Engineer: The target is a tetratricopeptide repeat family protein from Fusobacterium, and the sequence I have may be only one domain of it. The binder is a 68-residue minibinder.
Target: MLRDNNNFLEKKDFFEQGMLALHFDRPLEAIKYLLLLEEKNSAISFNIALCYLKAQKYETVLFYLEKALAEIRRNRSIEISKDNYPELLAFEEENETYTKPMLYLTPLQFPDLAREQILRLMVDILFILEKKEDMYKIINSLKNKNYKNVKDKIKRS
Starting binder: MSEPIKPLIRYLIALLIDDEEARRLLKKIVARGKFTKEDREELLKIANKNGEDEKKKIELAIKILEKD

Predicted starting complex, target first:
């Protein structure tokens, strides 16, 4: 009794519905769709964290960010580096792109970008929670130390 | 376009570009596999209609397309 294609299509639709709801700033709708997904994918957990961030439930945000970080997996990945795409990395250093919804394929195709996105937001949340020792641990684990949001938090602490 | 550029341009379109006209044009460029002078001029026109943040995103996409 298997319903293989229908289950895959329903899971893809739930993720896309959650993304659409986040795009329209409807976190309560988004979280209903995202919580139906049982797949371990960092984008699901990260986008759930964004839903709780809009509700200012910072401890819950941190829980889902830690879950998203643990779900990062080594795959055959596309490497983005200063040697091949320095303009993209420079743009992300100066911009708030880490606060946008994470795409389903990002942790699968660009696990290092997904990891850095998660860690940048964790820095903000740990700063808000006044957990500065944990914040500095996260800062130390970032591959890139030049993100504007990270430098700002170092200055203010 | 080289093989790594297609996933990267898809990433840019979906994550960085919020302007719908720019997104549609970038999708057509990727699907066609050819970035023309006319495409560049149209993207710049769209960029100039937007605020500074979206303009920078469109200009970044142009820079990446021009590398190939």
């Amino acid at each position: 009794m298997l319903r293989d294609n229908n289950n895959f299509l329903e899971k893809k639709d739930f993720f896309e519905q959650g993304m659409l709801a986040l795009h329209f700033d409807r976190p309560l709708e988004a979280i209903k769709y995202l919580l139906l997904l049982e797949e371990k994918n960092s984008a699901i957990s990260f986008n759930i964290a964004l839903c709780y961030l809009k509700a200012q439930k910072y401890e819950t945000v941190l829980f889902y960010l830690e879950k998203a970080l643990a779900e990062i997996r080594r795959n055959r990945s596309i490497e983005i580096s200063k040697d091949n795409y320095p303009e993209l990395l420079a743009f992300e250093e100066e911009n708030e792109t880490y606060t946008k919804p994470m795409l389903y394929l990002t942790p699968l195709q660009f696990p290092d970008l997904a990891r850095e996105q998660i860690l940048r937001l964790m820095v903000d949340i740990l700063f808000i929670l006044e957990k500065k020792e944990d914040m500095y641990k996260i800062i130390n684990s970032l591959k890139n130390k030049n993100y504007k949001n990270v430098k700002d938090k170092i200055k203010r602490s | 376009m080289s093989e790594p550029i297609k996933p990267l341009i898809r990433y840019l379109i979906a994550l960085l570009i919020d302007d719908e006209e720019a997104r549609r044009l970038l999708k057509k460029i990727v699907a066609r596999g050819k970035f023309t002078k006319e495409d560049r001029e149209e993207l710049l026109k769209i960029a100039n209609k937007n605020g500074e943040d979206e303009k920078k995103k469109i200009e970044l996409a142009i820079k990446i397309l021009e590398k190939d």
Where on the target does the binder sit?

Analyst: On a patch built from helices and the loops between them. Its greasy part includes Ile78, Ile80, Tyr85, Leu88, Phe91, Leu103, Phe110 and Leu113. Glu87 and Glu92 add negative charge, and Lys100 adds positive charge. The binder meets this patch with its first and fourth helices. Everything here is computed, structures and outcomes alike: the rankings come from a model's own scoring of the interface, and nothing has been measured.

Engineer: Step one makes two changes, Tyr11Val and Lys57Asn. In the starting design, which is the working design for now, Tyr11 hydrogen-bonds to the target's Glu92 and rests on its Leu113, while Lys57 lies against Phe91. What consequence do the changes have for predicted binding?

Analyst: Binding is predicted to become weaker, so the working design stays as it is. The model can't place either new side chain reliably. Valine has no polar group with which to replace tyrosine's bond to Glu92, which may be part of the loss.

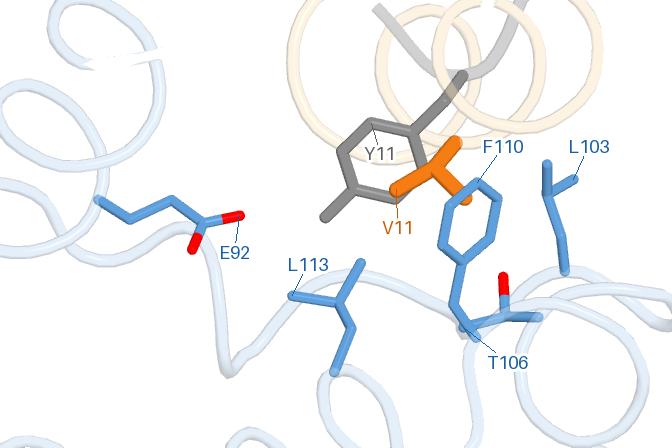
Close-up of Tyr11Val, with the old side chain gray, the new one orange, and the target's Glu92, Leu103, Thr106, Phe110 and Leu113 blue. Only one of the repeated predictions is pictured each time, with dashes for its possible hydrogen bonds; the text follows the consensus of the predictions, so the two can differ.

Engineer: Next come Leu8Phe and Leu16Val. Leu8 touches the target's Ile80 and Tyr85; Leu16 touches Phe91 and Thr97. Please excuse the basic question, but what does the pair do to predicted affinity?

Analyst: It reduces it, by the model's reckoning, and neither change is kept. Neither new contact is modelled with confidence. Phenylalanine is bulkier than leucine and valine is smaller, so both may fit less well where leucine sat.

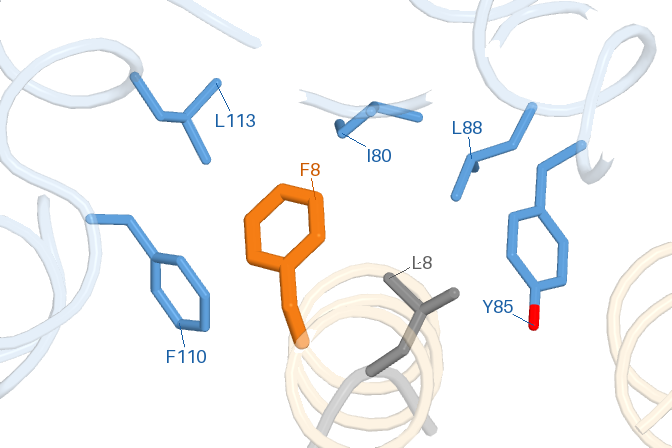
Close-up of Leu8Phe with the target's Ile80, Tyr85, Leu88, Phe110 and Leu113.

Engineer: Then Ile5Leu with Lys57Met. Ile5 sits against the target's Tyr85, and Lys57 against Phe91. If adopted, would they be worth keeping for binding purposes?

Analyst: No, binding is predicted to decline with them, and the working design stands. The new side chains have no dependable position. Methionine is long like lysine but uncharged, so the lost charge may matter; the pairing leaves that open.

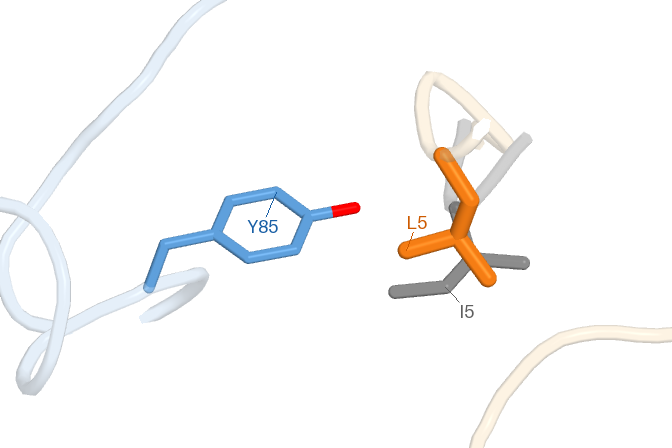
Close-up of Ile5Leu beside the target's Tyr85.

Engineer: Suppose someone swapped in Tyr11Leu and Lys57Pro. Tyr11 still has its hydrogen bond to the target's Glu92 and its contact with Leu113, and Lys57 still touches Phe91. Would that be an upgrade for binding?

Analyst: No, a predicted downgrade, and both are dropped. The model is unsure where either residue goes. Leucine keeps the greasy character but can't hydrogen-bond through its side chain, and proline tends to disturb a helix, so either could contribute.

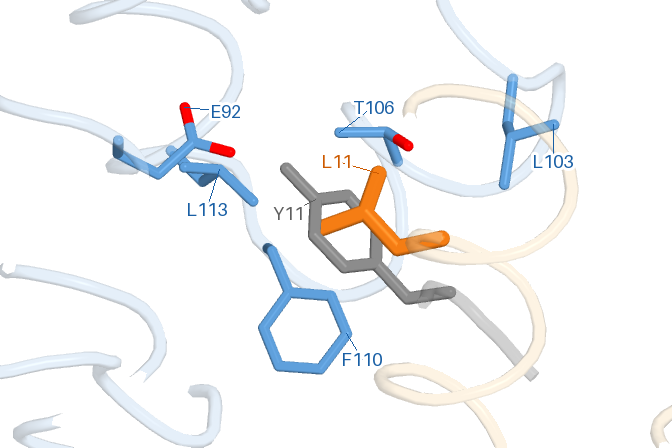
Close-up of Tyr11Leu with the target's Glu92, Leu103, Thr106, Phe110 and Leu113.

Engineer: The following step joins Asp18Tyr to Lys57Trp. Asp18 is in a loop with no steady target contact, and Lys57 touches the target's Phe91. I'd be much obliged if you could tell me whether they improve predicted affinity.

Analyst: No, affinity is predicted to drop, and the working design is unchanged. No trustworthy contact appears for either aromatic. Tryptophan could in principle stack on Phe91, but it is bulky and lacks lysine's charge, which may count against it.

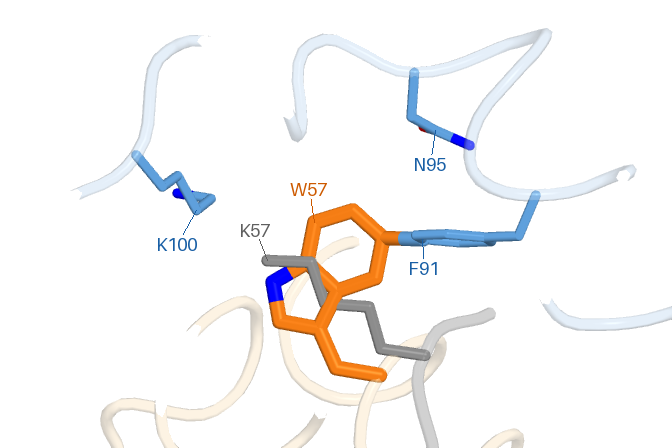
Close-up of Lys57Trp with the target's Phe91, Asn95 and Lys100.

Engineer: Now Pro7Arg and Leu8Phe. Pro7 touches the target's Ile78 and Phe110, and Leu8 touches Ile80 and Tyr85. What consequence does this have for predicted binding?

Analyst: Binding is predicted to become weaker; neither change carries forward. The new contacts can't be read with confidence. Arginine brings a charge to a greasy spot, and phenylalanine again adds bulk, so both are plausible culprits.

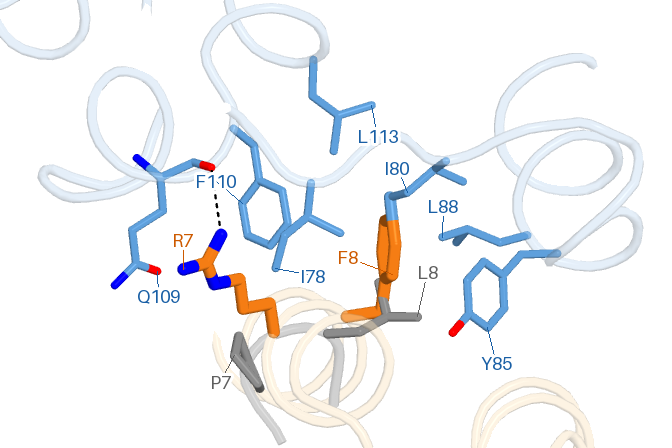
Close-up of Pro7Arg and Leu8Phe with the target's Ile78, Ile80, Tyr85, Leu88, Gln109, Phe110 and Leu113.

Engineer: Step seven is Pro7Ala with Ala14Ile. Pro7 has the same two partners, Ile78 and Phe110, and Ala14 touches the target's Leu103. What does this do to predicted affinity?

Analyst: It reduces it, so Pro7 and Ala14 remain. Neither replacement has a reliable modelled position. Isoleucine is much larger than alanine and may crowd the space near Leu103, but this pair can't separate the two effects.

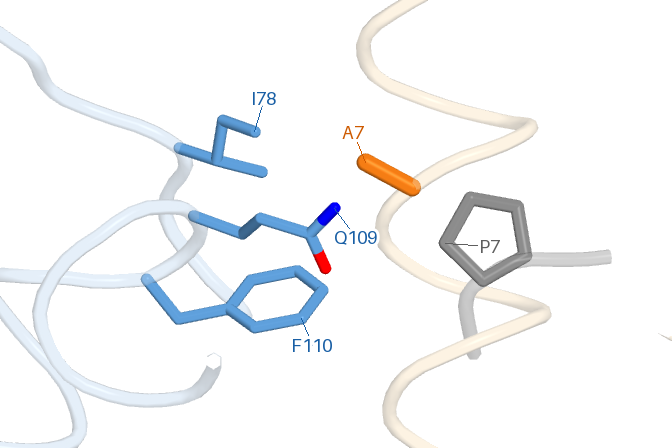
Close-up of Pro7Ala with the target's Ile78, Gln109 and Phe110.

Engineer: Three changes next: Tyr11Leu, Leu16Ile and Ile64Leu. Tyr11 bonds to the target's Glu92 and touches Leu113, Leu16 touches Phe91 and Thr97, and Ile64 has no steady contact. Would the set be worth keeping?

Analyst: No, binding is predicted to decline with it, and the working design holds. None of the three is placed with confidence. Losing tyrosine's polar group is again a possible reason, though the other two changes can't be cleared.

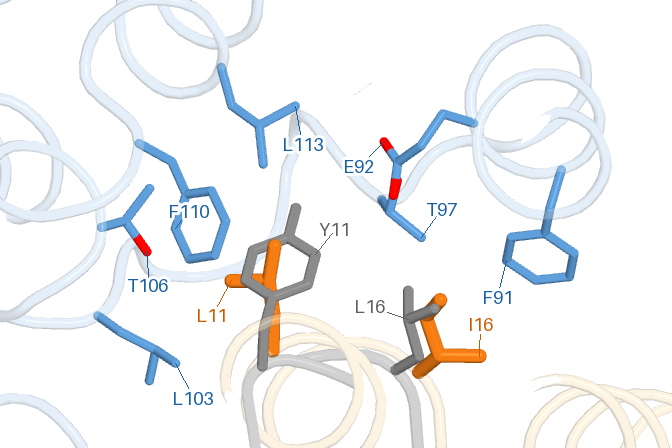
Close-up of Tyr11Leu and Leu16Ile with the target's Phe91, Glu92, Thr97, Leu103, Thr106, Phe110 and Leu113.

Engineer: Suppose someone swapped in Ile5Val, Pro7Asn and Ala14Pro. The old residues touch the target's Tyr85, then Ile78 and Phe110, then Leu103. Would that be an upgrade?

Analyst: More of a wash: predicted binding is about the same, and the working design is retained. Here the contacts are readable. Val5 only grazes Tyr85, Asn7 trades Ile78 for Gln109 while holding Phe110, and Pro14 still meets Leu103. Elsewhere, Tyr11 gains Thr106 and Ile64 gains Tyr85. Those gains may offset the thinner contact at position 5.

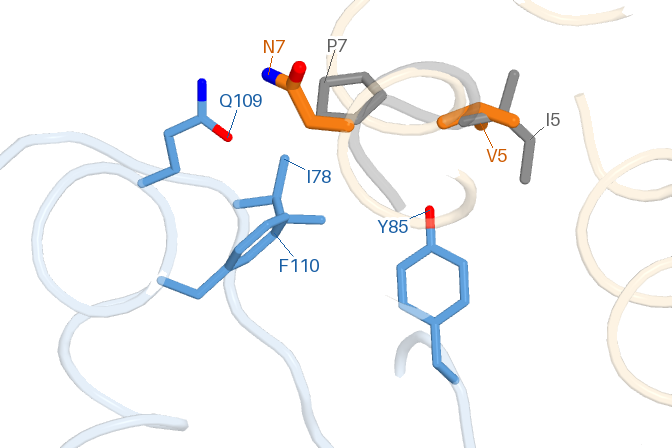
Close-up of Ile5Val and Pro7Asn with the target's Ile78, Tyr85, Gln109 and Phe110.

Engineer: Then Tyr11His, Ala14Met and Lys56Ile. Tyr11 bonds to the target's Glu92 and touches Leu113, Ala14 touches Leu103, and Lys56 has no steady contact. Does the trio improve predicted affinity?

Analyst: No, affinity is predicted to drop, and none of it is kept. The new contacts are unresolved. Histidine is polar but smaller than tyrosine, and methionine is far longer than alanine, so poor fit at either place is possible.

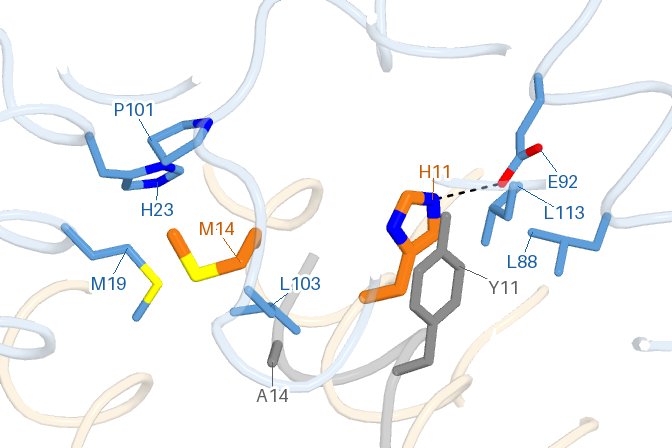
Close-up of Tyr11His and Ala14Met with the target's Met19, His23, Leu88, Glu92, Pro101, Leu103 and Leu113.

Engineer: Now Pro4Gln, Leu60Pro and Lys67Phe. Pro4 touches the target's Ile78. Leu60 covers Glu87, Leu88 and Phe91. Lys67 forms a salt bridge with Glu87 and a hydrogen bond to the backbone of Asn84. What is the consequence for binding?

Analyst: Binding is predicted to become weaker, and the working design stays put. No new side chain is confidently placed. Phenylalanine can't form lysine's salt bridge, one likely cost among three changes.

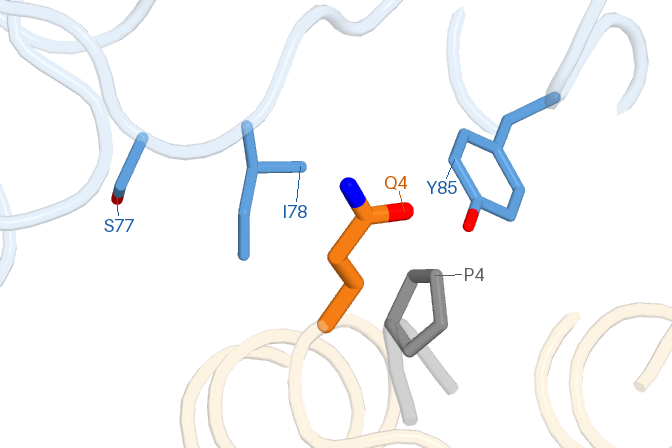
Close-up of Pro4Gln with the target's Ser77, Ile78 and Tyr85.

Engineer: Ala14Val and Asp18Arg follow. Ala14 touches the target's Leu103; Asp18 has no steady contact. What do they do to predicted affinity?

Analyst: They reduce it, and neither goes forward. Both new residues lack a reliable pose. Valine is bulkier than alanine, which may hurt near Leu103, but the contacts don't settle it.

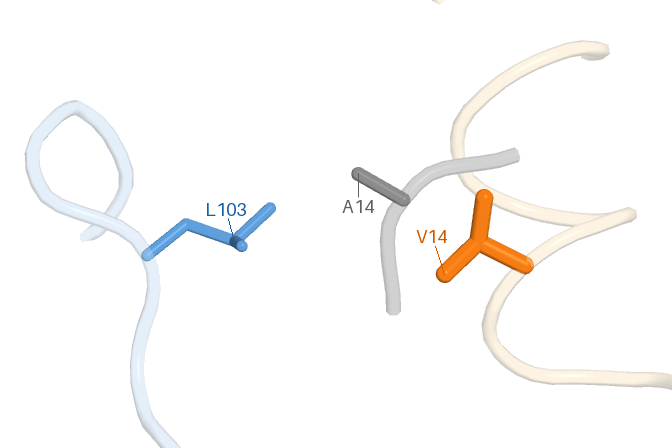
Close-up of Ala14Val, laid onto the earlier design's pose, with the target's Leu103.

Engineer: The next step is Pro7Ala, Ala14Pro and Lys63Thr. Pro7 touches the target's Ile78 and Phe110, Ala14 touches Leu103, and Lys63 only skims Glu87. If adopted, would they be worth keeping?

Analyst: Yes, binding is predicted to improve by a large margin, and all three enter the working design. Ala7 keeps Phe110 but gives up Ile78, Pro14 still meets Leu103, and Thr63 sits more firmly against Glu87. Tyr11 also reaches Thr106, and Leu15's backbone hydrogen-bonds to Lys100. The smaller threonine may allow a closer approach, but the gain belongs to the set.

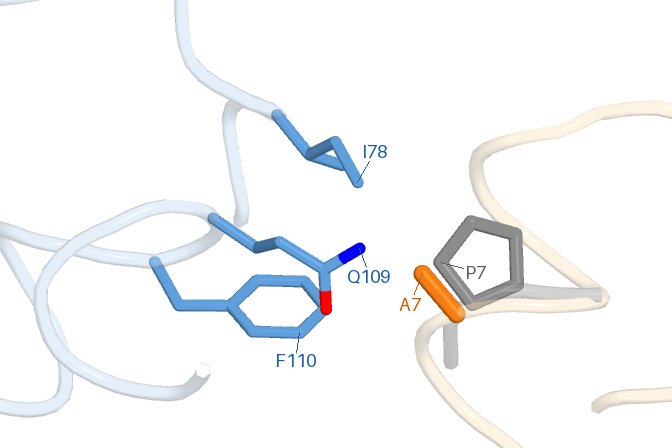
Close-up of Pro7Ala with the target's Ile78, Gln109 and Phe110.

Engineer: From that new base, suppose someone swapped in Ile5Thr and Tyr11Lys. Ile5 now only brushes the target's Tyr85, while Tyr11 bonds to Glu92 and touches Thr106, Phe110 and Leu113. An upgrade?

Analyst: No, a large predicted downgrade, so both are rejected. Thr5 still just brushes Tyr85. Lys11 touches Leu103 and Phe110, without the contacts to Glu92, Thr106 and Leu113. Losing tyrosine's mix of aromatic and polar contact is the likelier cause, though not an isolated one.

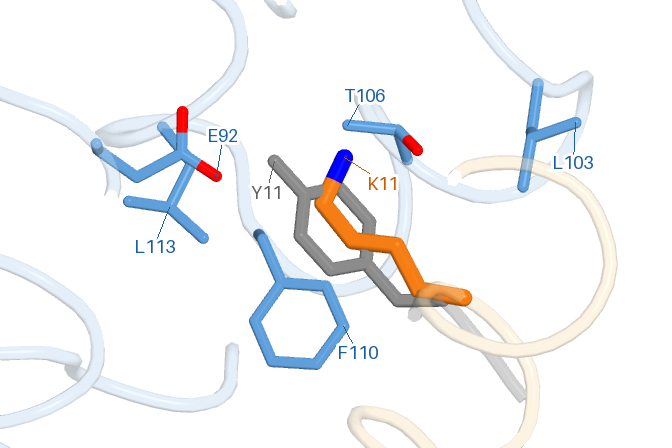
Close-up of Tyr11Lys with the target's Glu92, Leu103, Thr106, Phe110 and Leu113.

Engineer: What about Arg10Ile with Tyr11His? Arg10 lightly touches the target's Leu103, and Tyr11 has the contacts just described. Does predicted affinity improve?

Analyst: No, it is predicted to drop sharply, and the working design remains. Neither new residue has a clear position. Histidine's smaller ring may not span what tyrosine covers, though Arg10Ile could also contribute.

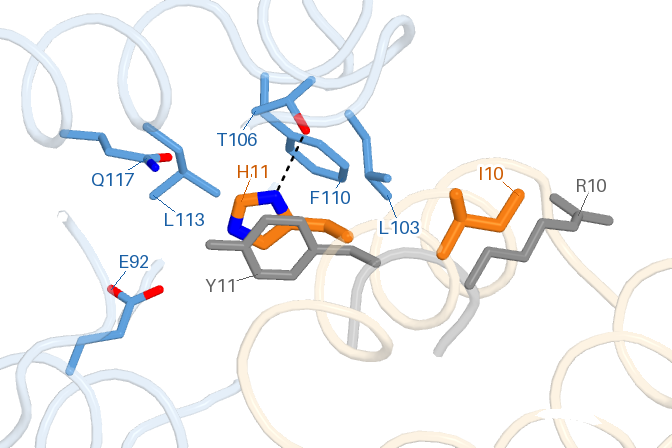
Close-up of Arg10Ile and Tyr11His with the target's Glu92, Leu103, Thr106, Phe110, Leu113 and Gln117.

Engineer: Ala7Ile and Leu8Glu are next. Ala7 touches the target's Phe110, and Leu8 touches Ile80, Tyr85 and Phe110. What is the consequence for binding?

Analyst: Binding is predicted to become much weaker, and neither is adopted. The model offers no firm contacts for them. Glutamate puts a negative charge among greasy and aromatic residues, a probable penalty, while isoleucine adds bulk beside it.

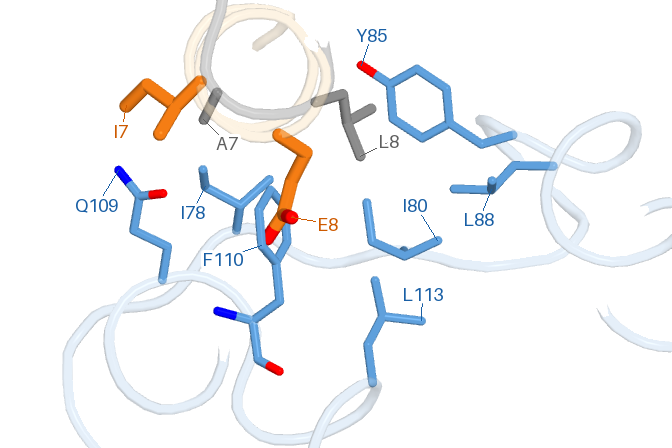
Close-up of Ala7Ile and Leu8Glu, laid onto the earlier design's pose, with the target's Ile78, Ile80, Tyr85, Leu88, Gln109, Phe110 and Leu113.

Engineer: Then Leu8Ile and Leu16Ile. Leu8 touches the target's Ile80, Tyr85 and Phe110, and Leu16 touches Phe91. What do they do to predicted affinity?

Analyst: They raise it, a plain gain, and both join the working design. The listed contacts are the same as before: Ile8 on Ile80, Tyr85 and Phe110, and Ile16 on Phe91. Isoleucine matches leucine in size and greasiness but branches differently, so a subtly better fit is possible. The contacts alone don't explain the gain.

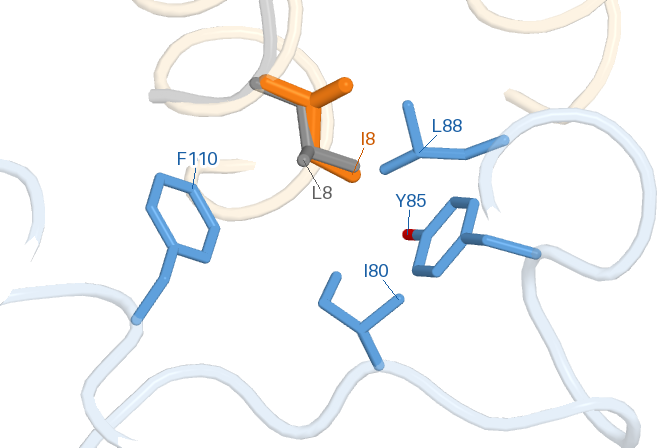
Close-up of Leu8Ile with the target's Ile80, Tyr85, Leu88 and Phe110.

Engineer: And Ala7Arg, Thr63Phe and Ile64Leu? Ala7 touches the target's Phe110, Thr63 touches Glu87, and Ile64 lightly meets Tyr85 and Leu88. Would they be worth keeping?

Analyst: No, binding is predicted to decline steeply with them, and the working design is left alone. None of the new side chains is placed reliably. Arginine's size and charge may suit the spot by Phe110 poorly, and phenylalanine can't offer threonine's polar group to Glu87.

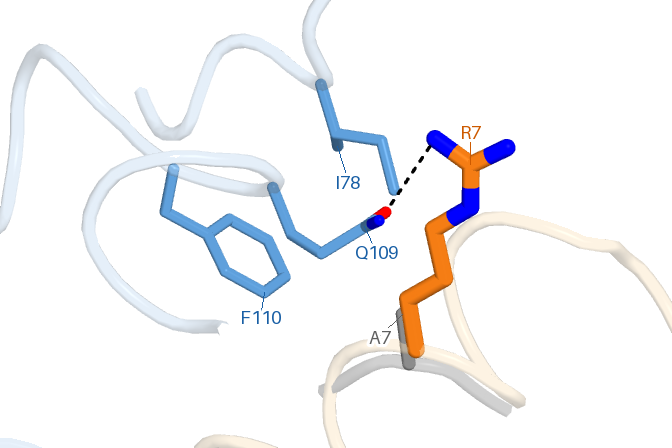
Close-up of Ala7Arg with the target's Ile78, Gln109 and Phe110.

Engineer: So which design finishes best?

Analyst: The one carrying Pro7Ala, Leu8Ile, Ala14Pro, Leu16Ile and Lys63Thr. It is predicted to bind far better than the start, with a confidently modelled interface. Whether it binds in reality is unknown.
Final binder: MSEPIKAIIRYLIPLIIDDEEARRLLKKIVARGKFTKEDREELLKIANKNGEDEKKKIELAITILEKD

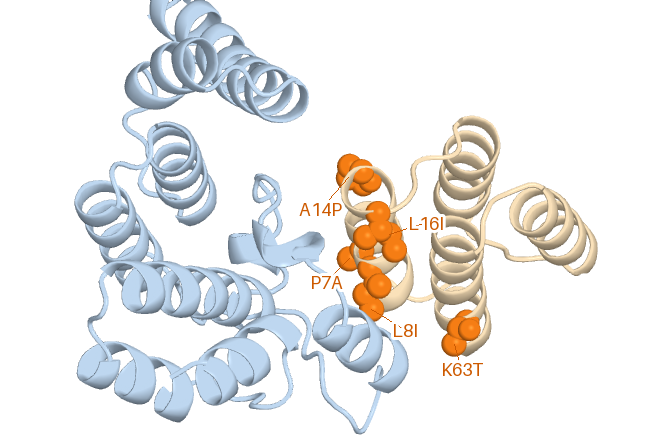
The whole final complex, target pale blue and binder pale orange, with the side chains that differ from the start as orange spheres.

Engineer: What does this target want from a binder?

Analyst: On the first helix, the predictions favor a greasy, mid-sized side chain at position 8, against Ile80, Tyr85 and Phe110. Isoleucine is in the best design; steps with phenylalanine or glutamate there lose. Position 16, facing Phe91, also ends as isoleucine, though that change sat in a losing step earlier, so its value may depend on its companions.

Tyrosine at 11 looks worth keeping, with its bond to Glu92 and its contacts with Phe110 and Leu113. Every step replacing it, with valine, leucine, histidine or lysine, ranks lower, though always alongside another change. Position 7 seems to prefer something small by Phe110, and arginine there is best avoided. At 14, proline appears in the neutral step and the large gain, while isoleucine, methionine and valine appear only in losses.

On the fourth helix, the predictions favor keeping Lys57 on Phe91, Leu60 across Glu87, Leu88 and Phe91, and Lys67 paired with Glu87. Threonine at 63 also suits Glu87. Since nearly all these changes came in groups, the safest next test is one change at a time.